Side-chain preferences of a minibinder against an archaeal acetyltransferase

A tyrosine on one of the target's helices offers a binder two things at once: an aromatic face to lie against and a hydroxyl for hydrogen bonding. It belongs to the ribosomal protein S18-alanine N-acetyltransferase of a Candidatus Bathyarchaeota archaeon, approached here with a helical minibinder of 94 residues. Every structure and every verdict on binding comes from computation, and none from measurement.

Target sequence: MEFRIRRATFEDLNSLVEIEAECFTDEAFTKNQLEYCLKSSDFVSLVALVDEKIVGFIIGSIEILGNETAGHVYTLDIMKEYRKKGFGGKLLDSFESILVEKGVRTVYLEVRVDNIPARRLYSKHGYRPFKTLKDYYEPKVDAVMLRKFLRP

Starting binder: MSEEEKEKKEREEAKELAKEAEELYEELKNAPEEEKKKKIKELFKKWLEKAKENKSVRRVMGQAILKFAGTFKGAREVLDVALEKLSILEEQDQ

This is the structural model for those sequences.
Amino acid sequence: MEFRIRRATFEDLNSLVEIEAECFTDEAFTKNQLEYCLKSSDFVSLVALVDEKIVGFIIGSIEILGNETAGHVYTLDIMKEYRKKGFGGKLLDSFESILVEKGVRTVYLEVRVDNIPARRLYSKHGYRPFKTLKDYYEPKVDAVMLRKFLRP
Amino acid sequence: MSEEEKEKKEREEAKELAKEAEELYEELKNAPEEEKKKKIKELFKKWLEKAKENKSVRRVMGQAILKFAGTFKGAREVLDVALEKLSILEEQDQ
Repeated sequence: MEFRIRRATFEDLNSLVEIEAECFTDEAFTKNQLEYCLKSSDFVSLVALVDEKIVGFIIGSIEILGNETAGHVYTLDIMKEYRKKGFGGKLLDSFESILVEKGVRTVYLEVRVDNIPARRLYSKHGYRPFKTLKDYYEPKVDAVMLRKFLRP
Repeated sequence: MSEEEKEKKEREEAKELAKEAEELYEELKNAPEEEKKKKIKELFKKWLEKAKENKSVRRVMGQAILKFAGTFKGAREVLDVALEKLSILEEQDQ
């Protein structure tokens, strides 16, 4: 079993669409939205591979937040069969390393309050709650904003 | 205007637009779906005009579109149209 992470390429688009649809239903990004992320250098998109098969990915960006820049994780997806093997954490680490290289010191994201596995993953990686977004995804389904301060 | 002053002005404009987007995002969380669609469309139509001349605005616009798409499912079509137009601008300048 050979595991590696690389930058996503445009040729990965259909794989990302399939994984996104498996991981999310109503909140899934469209093919057009994923394509935009892959075509723009302003987004950081990484894929996780096991034996050259794409099994997960992360997409995020560097955003202007008030008077500073911050990283924003838009989606972190792992195929069901490959969950609980540390691959999500490894994608996060790689994403954060790229942000640190670019001088970014803060990363945030939104996650459903009921997505316990994702919240555990982020907590283990040093993300902490800092804001609750009422009805963020749908009526009576709140989000929590999590934030991590990155070390130089 | 020097290049440094132009870049600073462009970054400040993008910061103002990022703040505008966040304020609208918070406002729309409790709004009716038709109001969400209308306000999102109006916002990104305005931003597209600014993005023609300001690459920092293009970056903020793309990020805002994706953030709104993750939250406001009923506005997905309007957001895809905005994203397509932004992509065309970015391709023309590549």

The starting binder engages the target mainly through helices 3 and 4, the latter passing that tyrosine, Tyr36. Each step mutates the parent sequence, meaning the best design so far, and is judged against it.

Step 1. Consider R76S, in helix 4, which is predicted to improve binding greatly. Binder Arg76 donates a hydrogen bond to the backbone of target Asp26, whereas serine only grazes target Thr30 and Gln33. Binder Leu66 also loses touch with target Gln33. These losses do not explain the gain, although a bulky arginine may be awkward to accommodate here. R76S is carried forward.

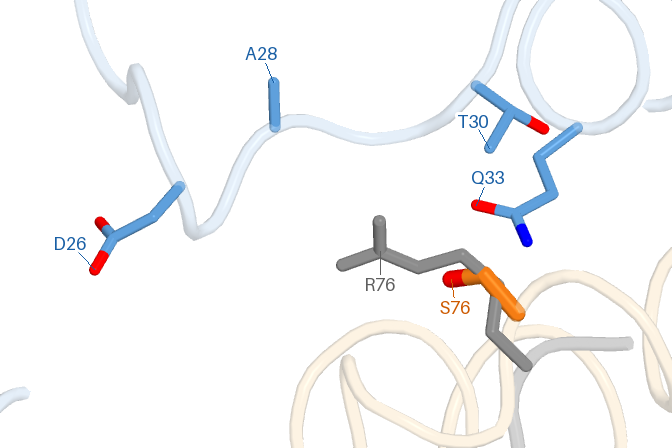
R76S near target Asp26, Thr30 and Gln33, with the old side chain gray, the new one orange and target residues blue. In every panel, a dashed line is a polar contact in that particular model; a bond that most other predictions lack is treated as absent in the text.

Step 2. The model indicates that L17A, R59Y, T71V and S76R together weaken the interface severely, leaving no reliable placement of the binder. In the parent sequence, Leu17 has no stable target contact, Arg59 rests against target Asp42, and Thr71 hydrogen-bonds to target Tyr136. Valine cannot form that bond, and S76R undoes the previous gain, so either may contribute.

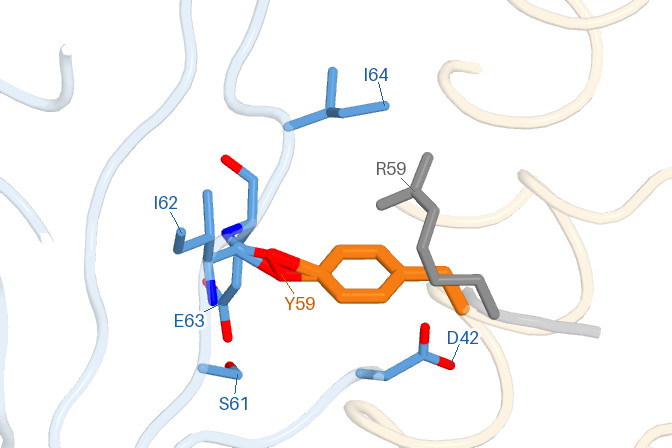
R59Y with target Asp42, Ser61 and Glu63.

Step 3. The K67R/G74N variant's predicted affinity is essentially maintained. In helix 3, Lys67 only brushes target Tyr74 and Tyr136, while arginine lies against target His72 and Tyr74 and forms a salt bridge with target Glu63. The new loop residue Asn74 just reaches target Glu138. The added contacts bring no clear advantage, and the parent sequence stays.

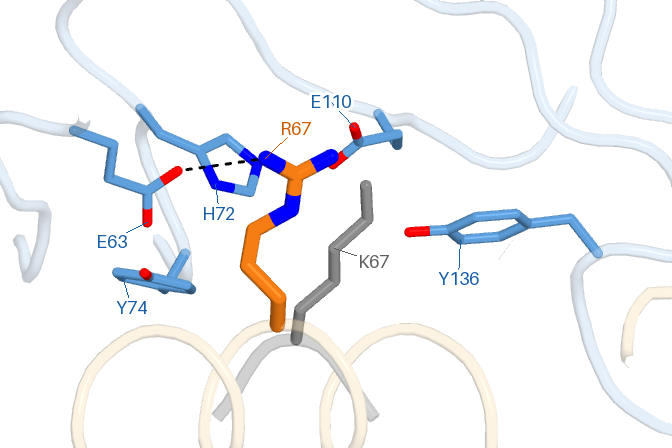
K67R among target Glu63, His72, Tyr74 and Glu110.

Step 4. With T71S and L86A in place, the binder falls far short of the parent sequence in predicted binding, and no dependable complex emerges. Binder Thr71 packs against target Tyr136 as well as bonding to it, and binder Leu86 leans on target Tyr36. Serine keeps the hydroxyl, but both mutations remove carbon beside an aromatic ring, which suggests that packing matters at one or both sites.

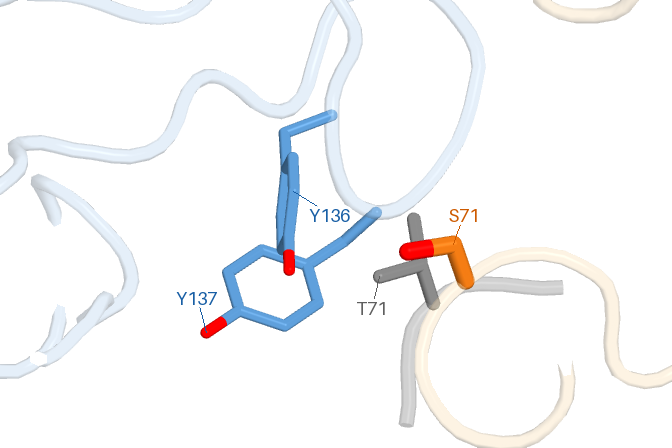
T71S beside target Tyr136 and Tyr137.

Step 5. The combination of L66M, K73F, S76Y and S87L is predicted to be highly unfavorable for binding. Met66 keeps leucine's contacts with target Phe29, Cys37, Phe43 and Tyr74 and adds Gln33. Phe73 loses lysine's hydrogen bond to the backbone of target Glu27, Tyr76 gains one, and Leu87 meets target Asn32. Elsewhere, binder Glu90 releases target Tyr36, and binder Glu33 approaches the like-charged target Glu138. These indirect changes may outweigh the new contacts.

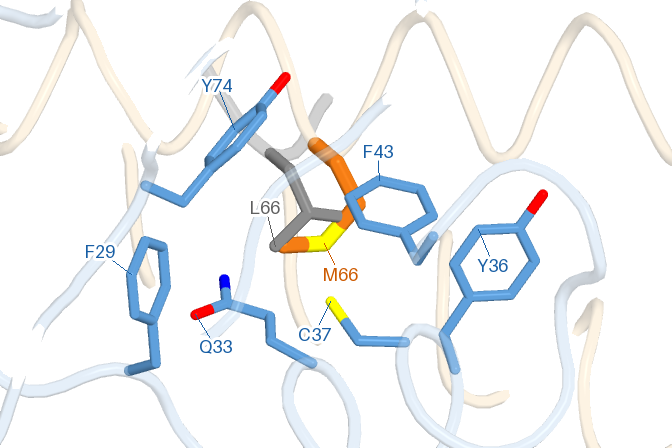
L66M among target Phe29, Cys37, Phe43 and Tyr74.

Step 6. The computed effect of N30Y and D80L on binding is strongly negative, with no convincing bound arrangement. Binder Asn30, in helix 1, hardly reaches target Asp135, but Asp80, in helix 4, hydrogen-bonds to target Thr30 and Gln33. Leucine offers these polar partners no acceptor, making it the likelier, though unproven, cause.

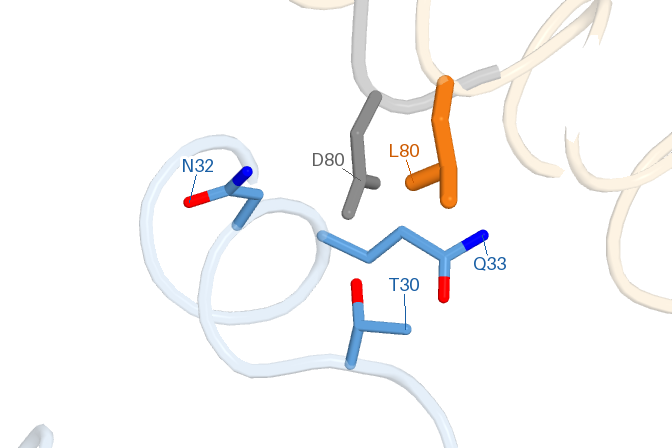
D80L facing target Thr30, Asn32 and Gln33.

Step 7. Consider D80Q with E90Y, a pair expected to worsen binding sharply. Again the binder cannot be placed with confidence. Glutamine can hydrogen-bond, but it is longer than Asp80 and uncharged, while tyrosine replaces the carboxylate that bonds to target Tyr36. Both polar attachments of helix 4 change together, so their effects cannot be separated.

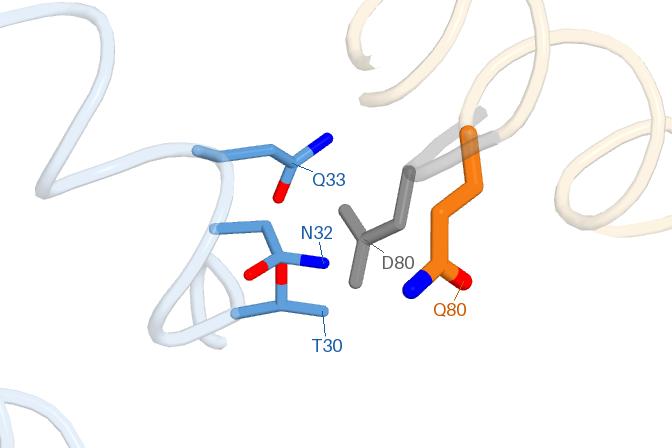
D80Q with target Thr30, Asn32 and Gln33.

Step 8. According to the model, R59V, L66I, K67R and E84D strengthen the interface. Val59 still touches target Asp42, Ile66 retains the largely aromatic cluster and adds target Gln33, and Arg67 settles against target His72. Asp84 hydrogen-bonds to target Asn32, where glutamate had no lasting contact, and binder Gln63 gains packing against target Ser61. The shorter acid may position its carboxylate better, but no single mutation can be credited. All four enter the parent sequence.

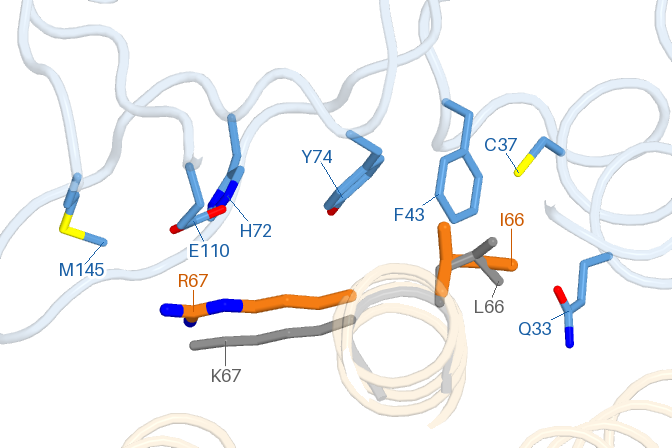
L66I and K67R with target Gln33, Cys37, Phe43, His72 and Tyr74.

Step 9. The A18I/V59R/S87Y/E90L variant's predicted affinity drops steeply. Ile18 loses alanine's slight touch on target Ile64, Arg59 forms a salt bridge with target Asp42, and Tyr87 packs against target Tyr36 and Lys39. Leu90, however, gives up the hydrogen bond to Tyr36 and scarcely reaches it. In helix 3, binder Gln63 and Arg67 lose their packing on target Ser61 and His72, respectively. The new contacts apparently fail to compensate.

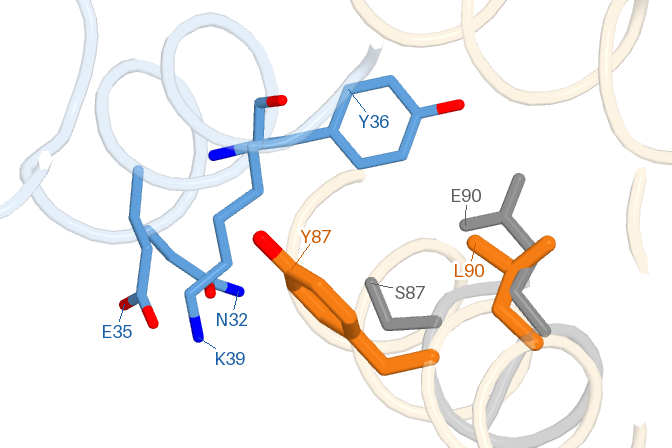
S87Y and E90L near target Tyr36 and Lys39.

Step 10. With K73N in place, the binder roughly matches the parent sequence in predicted binding. Lys73, in the loop after helix 3, lies against target Glu27. Asparagine keeps that contact and hydrogen-bonds to the backbone of target Asp26. A positive charge therefore seems dispensable here, despite the acidic neighbors. Lysine is retained.

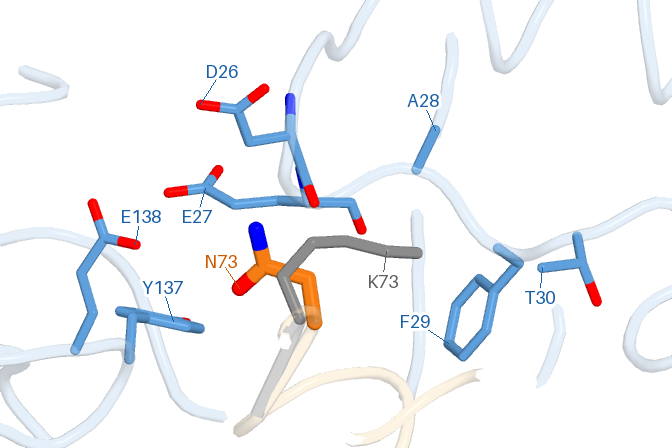
K73N beside target Asp26 and Glu27.

Step 11. Together, I66E, R67L, G70A and E90V are computed to be very unfavorable for binding, and no trustworthy complex results. Glu66 would place a charge among the target's Phe29, Cys37, Phe43 and Tyr74, which is usually costly. Leu67 replaces the arginine on target His72, Ala70 adds bulk near target Phe29 and Tyr137, and Val90 cannot hydrogen-bond to target Tyr36. Any of these could contribute.

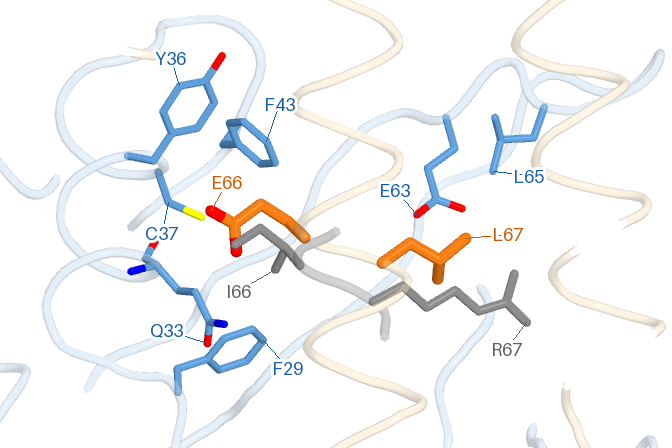
I66E and R67L with target Phe29, Cys37, Phe43 and Glu63.

Step 12. The effect of R58N and E90M on predicted binding is markedly negative. Binder position 58, in helix 3, only skims target Tyr36 as either residue. Met90 preserves glutamate's packing against that ring but loses the hydrogen bond. Although R58N may play a part, this is the clearest suggestion that the tyrosine needs a polar partner.

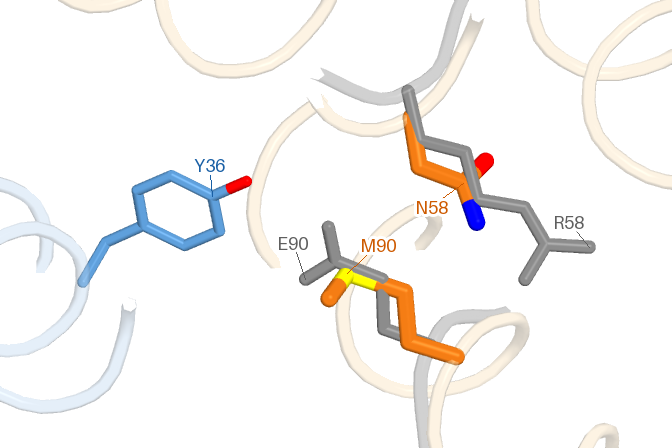
E90M and R58N around target Tyr36.

Step 13. Consider E91N, which is predicted to leave binding much as it is. Neither residue at this helix 4 position holds a steady target contact, which probably explains the tolerance. Binder Gln63 loses its packing against target Ser61 at no evident cost. The mutation is not adopted.

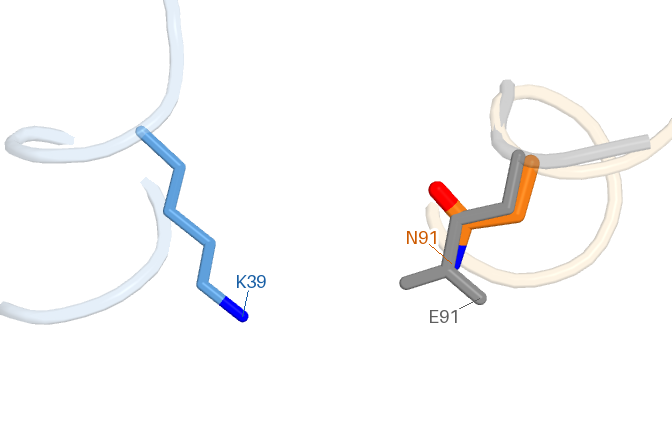
E91N with target Lys39.

Step 14. In the model, N30I, Q63G, L83F and E91Y weaken the interface drastically, and the binder finds no credible position. Glycine removes the hydrogen bonds from binder Gln63 to target Ser61 and the backbone of Ile62, and may destabilize helix 3. Phenylalanine could crowd the place where binder Leu83 meets target Gln33 and Tyr36. Binder positions 30 and 91 have little or no contact and seem less likely causes.

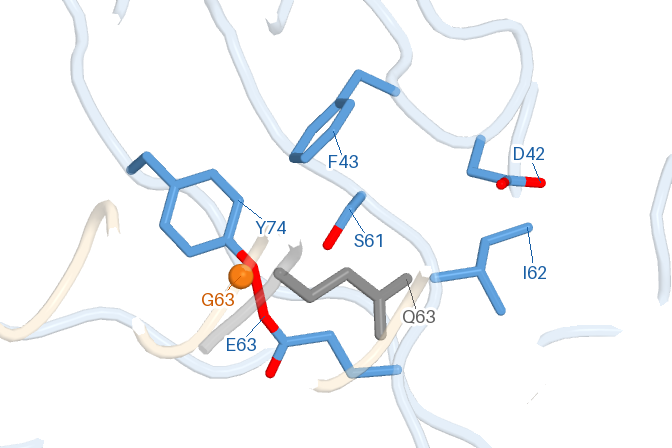
Q63G opposite target Ser61, Ile62 and Glu63.

Step 15. The S56E/L89I variant's predicted affinity increases. Neither position, in helices 3 and 4 respectively, contacts the target steadily before or after. Binder Arg67 gains a salt bridge with target Glu63 and packing against target Tyr74, perhaps through a small shift of the helices. Similar contacts brought no benefit in step 3, so the explanation remains uncertain. Both mutations are kept.

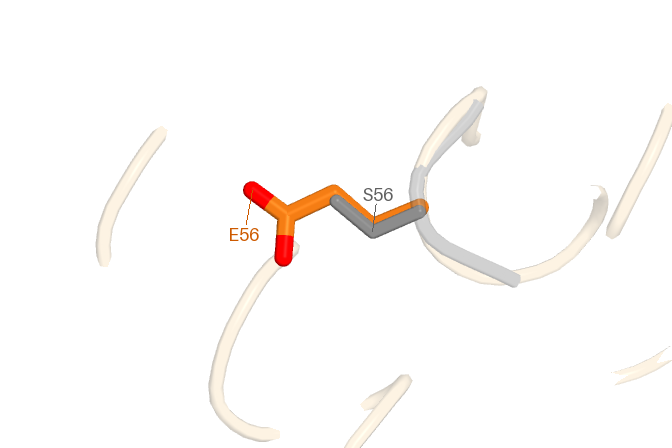
S56E, with no target residue close enough to be drawn.

The design from step 15 is the best overall. It carries S56E, R59V, L66I, K67R, R76S, E84D and L89I, has a confidently modelled interface, and is predicted to bind far better than the starting binder.

Final binder: MSEEEKEKKEREEAKELAKEAEELYEELKNAPEEEKKKKIKELFKKWLEKAKENKEVRVVMGQAIIRFAGTFKGASEVLDVALDKLSIIEEQDQ

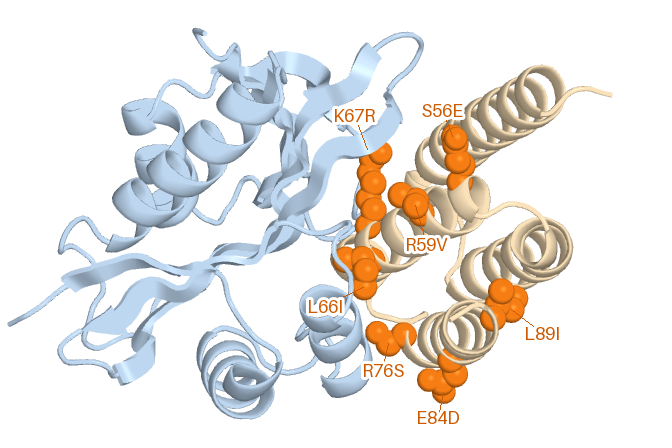
The final complex, with the target pale blue, the binder pale orange and side chains that differ from the start as orange spheres.

Along binder helix 3, the predictions favor a hydrophobic residue such as Ile66 against target Phe29, Cys37, Phe43 and Tyr74, with polar groups around it. Binder Gln63 bonds to the backbone of target Ile62, Arg67 pairs with target Glu63 and Glu110, and Thr71 both packs against and bonds to target Tyr136. Along helix 4, they favor a small residue at position 76, aspartates at 80 and 84 for target Thr30, Gln33 and Asn32, and Leu83, Leu86 and Glu90 to serve both the ring and the hydroxyl of target Tyr36. Binder positions 73 and 91 tolerate asparagine.

The predictions disfavor replacing Thr71, Asp80 or Glu90, placing charge at position 66, and adding bulk at position 76. Only arginine versus serine at 76 is tested in isolation, so the other warnings remain inferences from combined mutations. In general, the computed results favor preserving these hydrogen bonds over exchanging them for larger hydrophobic side chains.